The target is a DUF4258 domain-containing protein from unclassified Elusimicrobiota.

Target sequence: MVVTYTKHCEIRIKQRNLKKSYIEQTVLKPDKTIDSFGKRKLAQKKLFDKTLEVVFIQENNDFIIITAYWLTEVKE

Starting nanobody, numbered sequentially along the chain: EVQLVESGGGLVQAGESLRLSCAASGSIDNVEHEGWYRQPPGKQREGVAAIYALGEQLYAESVKGRFAISKANAKNTVYLQMNSLRPEDTAVYYCKVLDDNKAYWGQGTQVTVSS

Computed backbone of the complex, before any changes:
Amino acid sequence: MVVTYTKHCEIRIKQRNLKKSYIEQTVLKPDKTIDSFGKRKLAQKKLFDKTLEVVFIQENNDFIIITAYWLTEVKE
Amino acid sequence: EVQLVESGGGLVQAGESLRLSCAASGSIDNVEHEGWYRQPPGKQREGVAAIYALGEQLYAESVKGRFAISKANAKNTVYLQMNSLRPEDTAVYYCKVLDDNKAYWGQGTQVTVSS
């Protein structure tokens, strides 16, 4: 298993102060997955009191991380 | 905090049209992209259409030529025009907005297409 980060993702991780360990937990053991455009998928995982969403491409056992960000909380 | 609200869903017959709207409760600065996803009954949510800040539009193959995404920046609103609807388009439709920091998901609007 190889996890690779695009240049865009590396910039966004730094800007958003995200840990790669959270991203990797999310793609390996997601709470939800969503099929996106092309070969992209979204993985969501609740971590602490927030949900992380990761945009990635999976080829066999390898993951290419495109971007990641926290979701806003939904008002009840 | 800004919230997204979808509207325009409903029950229609195959071949008819619907227009979905996604309104933000306030301004979202530095939007990277906006899009529509749908979750058919018993299936995972899937991408339908997206529009990026520079105007590029993407569509799922199953909806190309039938659906059109657009935005009215002055109204903080994103639209999905759905023409030639089919029963397989039945789903809860969600809008999503990604700014430079985080993503917002709407709560969804039901679209049901009967034959």

All structures and effects on binding described here are computed estimates, and none has been tested by experiment.

The Y52L/L98P variant is predicted to be a much weaker binder than the parent sequence, meaning the best design so far, which remains in place until a variant improves on it. In the parent, Leu98 of CDR3 rests against target Tyr69, while Tyr52 of CDR2 only grazes target Arg40. The variant cannot be placed reliably on the target. Proline may both disturb that packing and constrain the loop, but its effect cannot be separated from that of Y52L.

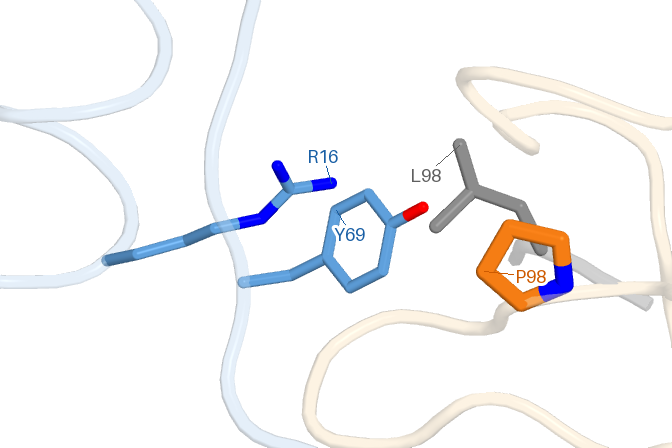
L98P near target Arg16 and Tyr69, with the old side chain in gray, the new one in orange and target residues in blue. Dashes in these pictures mark polar contacts in a single prediction; a bond that most other predictions lack is treated as absent in the text.

Carrying A103L, the binder is expected to attach far less firmly. Ala103 of CDR3 lies against target Tyr69, and its backbone hydrogen-bonds to those of target Trp70 and Thr72. With leucine, no dependable complex emerges. Paired backbones must approach closely, so the larger side chain probably lacks room.

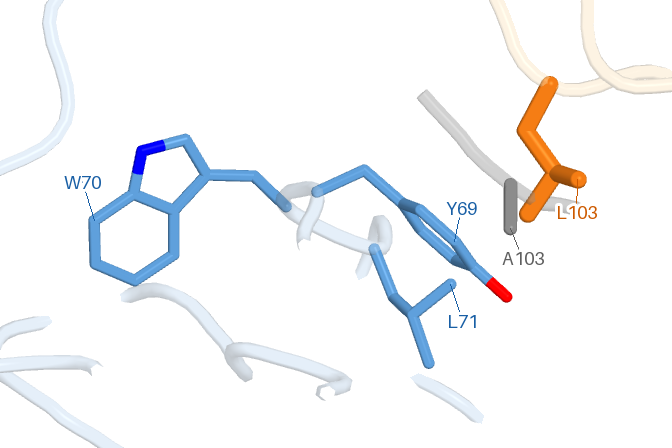
A103L beside target Tyr69, Trp70 and Leu71.

Our model suggests that L98I hinders recognition of the target. The parent's Leu98 contacts target Tyr69, whereas the variant's binding geometry is uncertain. Isoleucine is as large as leucine and similarly hydrophobic but branches nearer the backbone, which suggests that shape matters here.

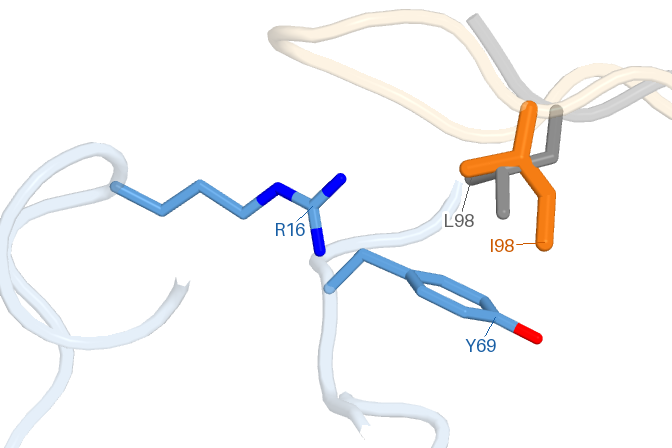
L98I with target Arg16 and Tyr69.

For the N101T variant, we would expect binding on par with that of the parent sequence, which is retained. Asn101 of CDR3 brushes target Arg16 and Tyr69, and threonine adds only a glancing contact with target Trp70. Neither small polar side chain appears to contribute much.

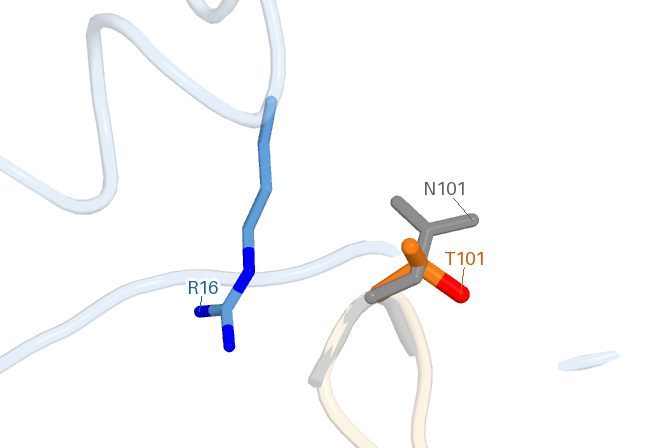
N101T near target Arg16.

The predicted binding outlook for E32Q/Y104N is strongly negative. In the parent, Glu32 of CDR1 forms salt bridges with target Arg12 and Arg16, and Tyr104 of CDR3 leans on target Thr72. The variant finds no well-defined position. Loss of the negative charge, the aromatic ring or both could be responsible.

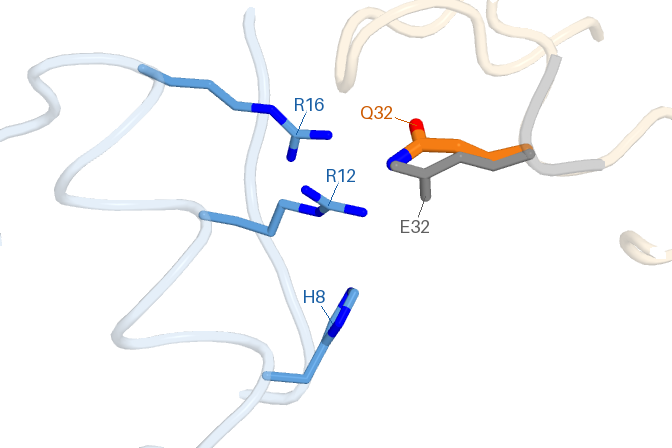
E32Q laid onto the earlier design's pose, with target His8, Arg12 and Arg16.

The L58N/A103T variant is modeled as a much weaker binder than the parent sequence. It alters Leu58 of CDR2, which meets target Phe37, and Ala103 at the backbone pairing, and it yields no trustworthy arrangement. Asparagine offers the phenyl ring less nonpolar surface, and branched threonine may crowd the paired chains, but neither change is tested alone.

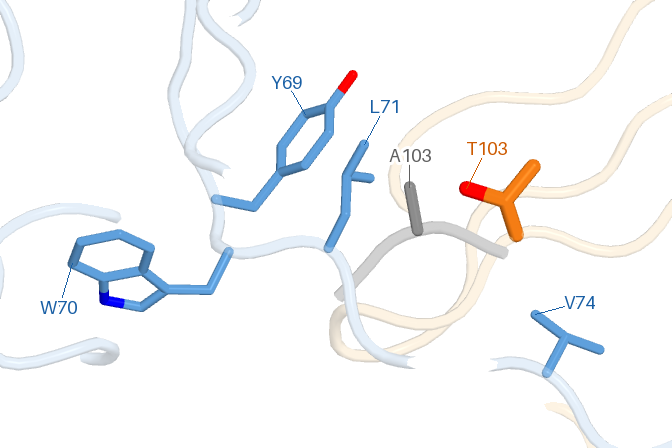
A103T among target Tyr69, Trp70, Leu71 and Val74.

Carrying A50V, the binder is predicted to attach about as firmly as before, and the change is not kept. Alanine and valine at this CDR2 position both contact target Phe37. The site seems to accommodate the extra methyl groups without profiting from them.

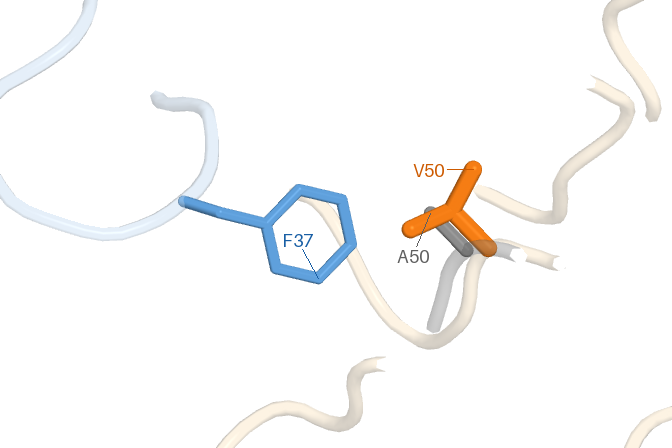
A50V beside target Phe37.

Our model suggests that Y59W/D99W impairs recognition. Tyr59 of CDR2 and Asp99 of CDR3 make only marginal contact with target Phe37 and Arg16, respectively, yet the variant cannot be positioned with confidence. Such light contacts explain little, although added bulk or the loss of an acid near arginine may matter.

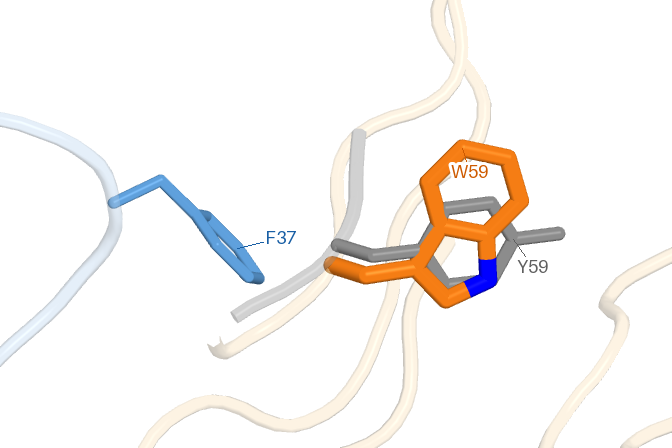
Y59W near target Phe37.

For the E32G/L58N variant, we would expect much weaker binding than the parent's. Glycine removes the carboxylate that pairs with target Arg12 and Arg16, while asparagine replaces the leucine lying against target Phe37. No reliable complex is obtained. Both variants lacking Glu32 fare poorly, consistent with a need for its charge, though each carries a second change.

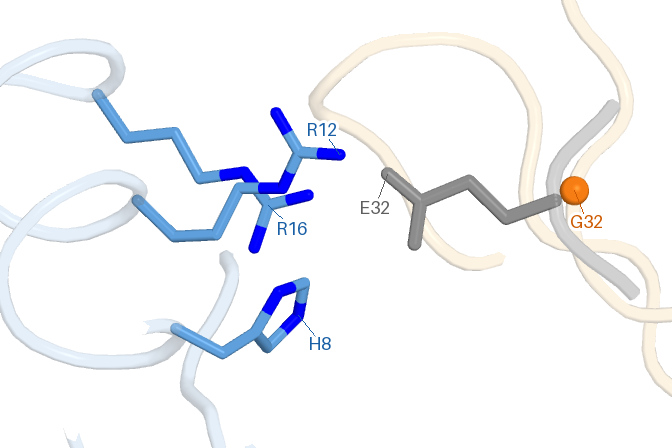
E32G laid onto the earlier design's pose, with target His8, Arg12 and Arg16.

The predicted binding outlook for A103G is strongly positive, and this variant becomes the parent sequence. Glycine gives up alanine's contact with target Tyr69, but keeps the backbone pairing with target Trp70 and Thr72 and adds a hydrogen bond from its backbone to Thr72. Elsewhere, binder framework residue Gln44 gains contact with target Ile34 and a hydrogen bond to target Asp35. Even a methyl group may have held the chains slightly apart, an inference that also fits the leucine and threonine variants.

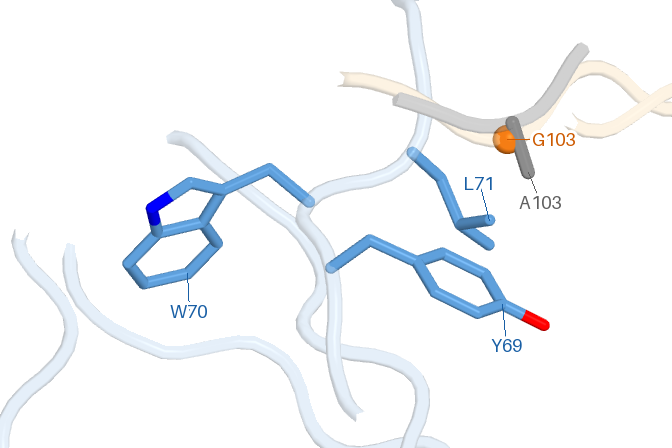
A103G beside target Tyr69, Trp70 and Leu71.

The K102Y/G103F variant is predicted to be a far weaker binder than the new parent. Lys102 of CDR3 normally lies along target Thr72, next to the backbone bonds of Gly103. With both residues aromatic, the binder has no convincing placement. A ring at position 103 plausibly obstructs the pairing, although K102Y may also contribute.

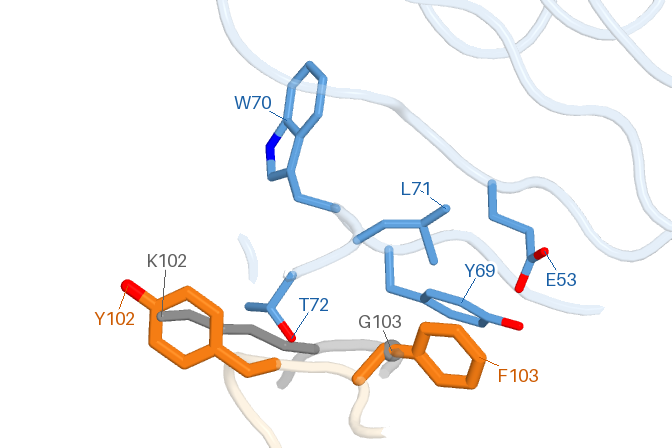
K102Y/G103F with target Glu53, Tyr69, Trp70, Leu71 and Thr72.

Carrying L58E/N101Y, the binder is expected to attach more firmly, and both changes join A103G in the parent sequence. Glu58 preserves the contact with target Phe37, presumably through its methylene groups, and adds a salt bridge to target Arg40. Tyr101 settles against target Arg16, which asparagine only skimmed, and aromatic rings are generally good partners for arginine. In the binder framework, Tyr37 gains contact with target Phe37, while Gln44 loses its hydrogen bond to target Asp35. Either change or both could supply the improvement.

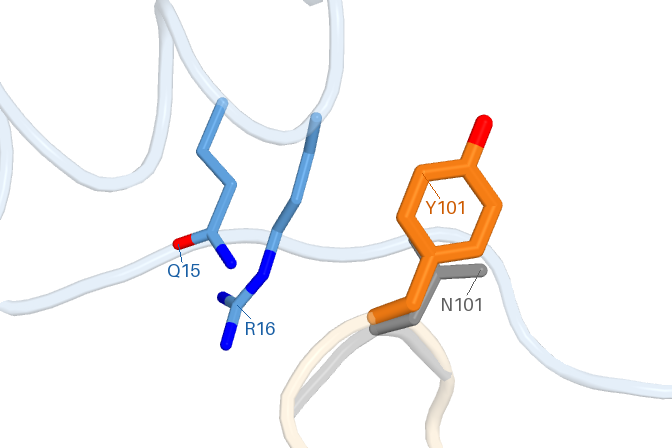
N101Y near target Gln15 and Arg16.

Our model suggests that Q57T/K102A hinders recognition. Position 57 of CDR2 has no persistent target contact with either side chain. Alanine at 102 reduces lysine's packing against target Thr72 to faint contacts with Tyr69, Trp70 and Thr72. That loss may outweigh a new hydrogen bond between the backbone of binder Asp99 and target Arg16, though an indirect effect of Q57T remains possible.

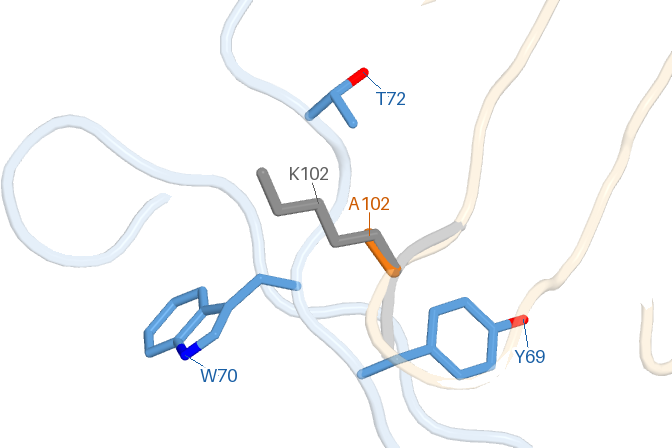
K102A with target Tyr69, Trp70 and Thr72.

For the A50V/E58D variant, we would expect weaker binding than the parent's. Both positions still touch target Phe37, and binder Gln44 regains its hydrogen bond to target Asp35, but the salt bridge to target Arg40 disappears. Aspartate, one methylene shorter than glutamate, apparently cannot reach. Because A50V alone was neutral in an earlier parent, E58D is the likelier cause.

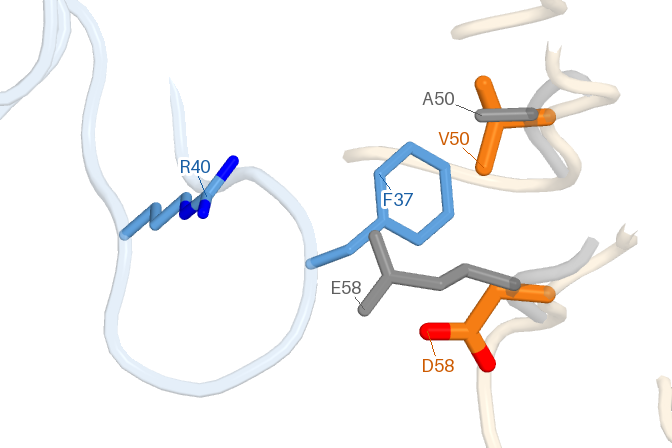
A50V/E58D beside target Phe37 and Arg40.

The predicted binding outlook for K96V is negative. Lys96 of CDR3 forms a salt bridge with target Glu53, and it both lies against and hydrogen-bonds to target Tyr69. Valine keeps none of these contacts, presumably because it has neither the length nor the charged tip.

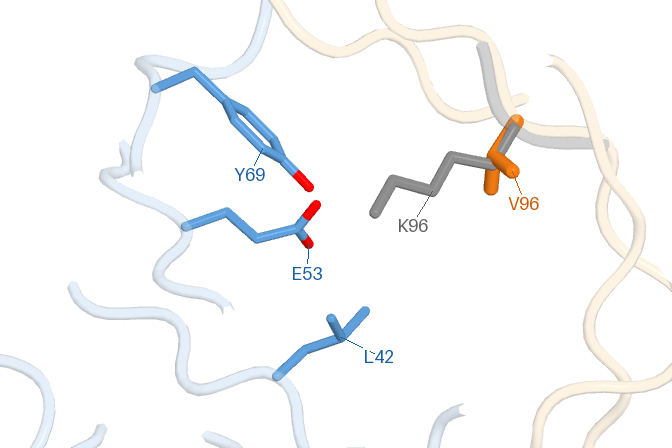
K96V with target Leu42, Glu53 and Tyr69.

The Y101F variant is computed to bind about as well as the parent sequence, so tyrosine stays. Close contact with target Arg16 gives way to light contacts with target Arg16, Tyr69 and Trp70. The hydroxyl group, and the snugger fit that accompanies it, therefore seem dispensable.

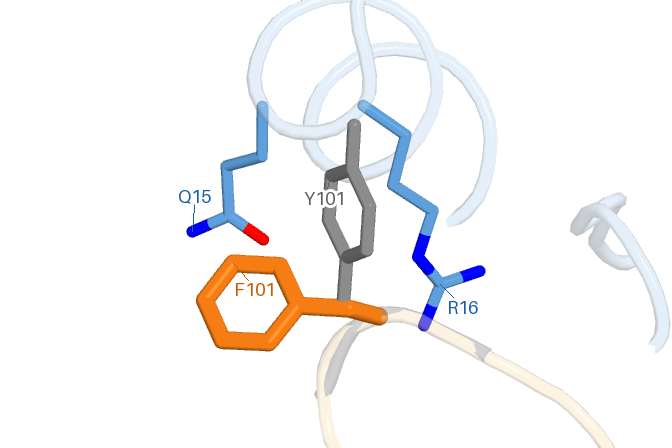
Y101F near target Gln15 and Arg16.

Carrying L98I/Y104F, the binder is predicted to attach less firmly. Ile98 still meets target Tyr69, Phe104 still meets target Thr72, and the backbone of binder Asp99 gains a hydrogen bond to target Arg16. These contacts do not explain the decline. It agrees with the earlier result for L98I alone and leaves the effect of Y104F unresolved.

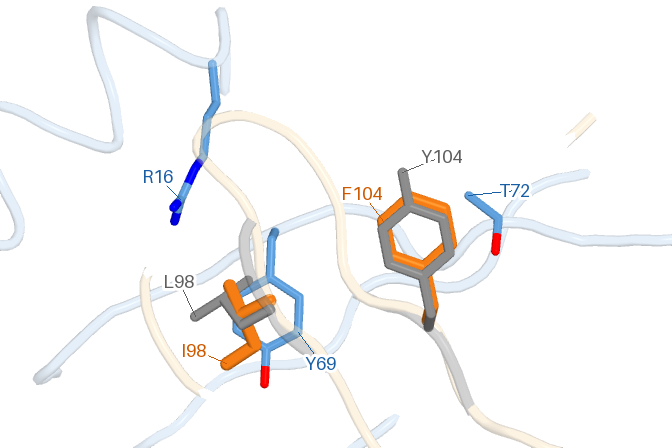
L98I/Y104F with target Arg16, Tyr69 and Thr72.

Our model suggests that Y52F/E58D greatly hinders recognition. Phe52 loses tyrosine's slight contact with target Arg40, and Asp58 again touches target Phe37 without bridging to Arg40. Binder Tyr37 also parts from target Phe37. The two changes may together loosen this part of the interface, although their shares are unknown.

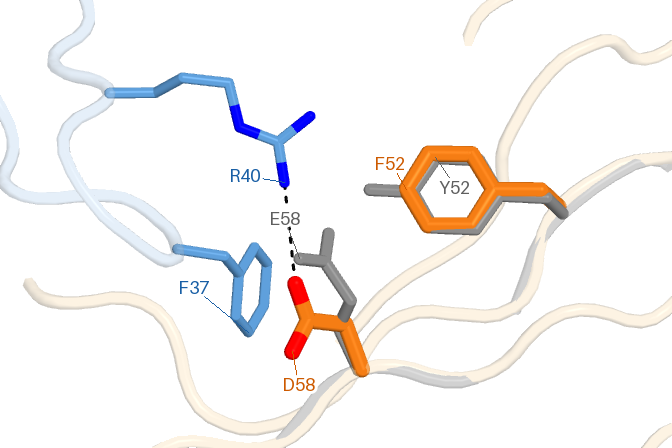
Y52F/E58D beside target Phe37 and Arg40.

The best design overall carries L58E/N101Y/A103G. It is predicted to bind far better than the starting nanobody, and its interface is modeled with confidence.

Final sequence: EVQLVESGGGLVQAGESLRLSCAASGSIDNVEHEGWYRQPPGKQREGVAAIYALGEQEYAESVKGRFAISKANAKNTVYLQMNSLRPEDTAVYYCKVLDDYKGYWGQGTQVTVSS

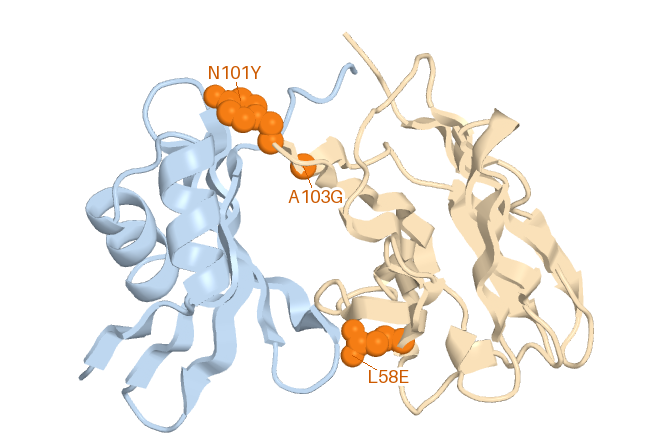
The final complex, with the target in pale blue, the binder in pale orange and the side chains that differ from the start as orange spheres.

Against this target, the predictions favor a CDR3 whose backbone pairs closely with target Trp70 and Thr72, with glycine at binder position 103. Around it they favor a long, positive Lys96 for target Glu53 and Tyr69, leucine at 98 against Tyr69, and probably the long side chain of Lys102 along Thr72. The target's arginines appear to call for acids of sufficient reach, Glu32 for Arg12 and Arg16 and Glu58 for Arg40, although this evidence comes from paired changes. Binder position 101 accepts tyrosine or phenylalanine. Framework residues Tyr37 and Trp105 cover target Ile34 and Leu42, and the backbones of binder Arg45 and Gly47 pair with target Asp35, but no variant probes their importance. The predictions disfavor bulk at 103, isoleucine at 98 and valine at 96. Less certainly, they also disfavor proline at 98, removal of the charge at 32, and aspartate or asparagine at 58.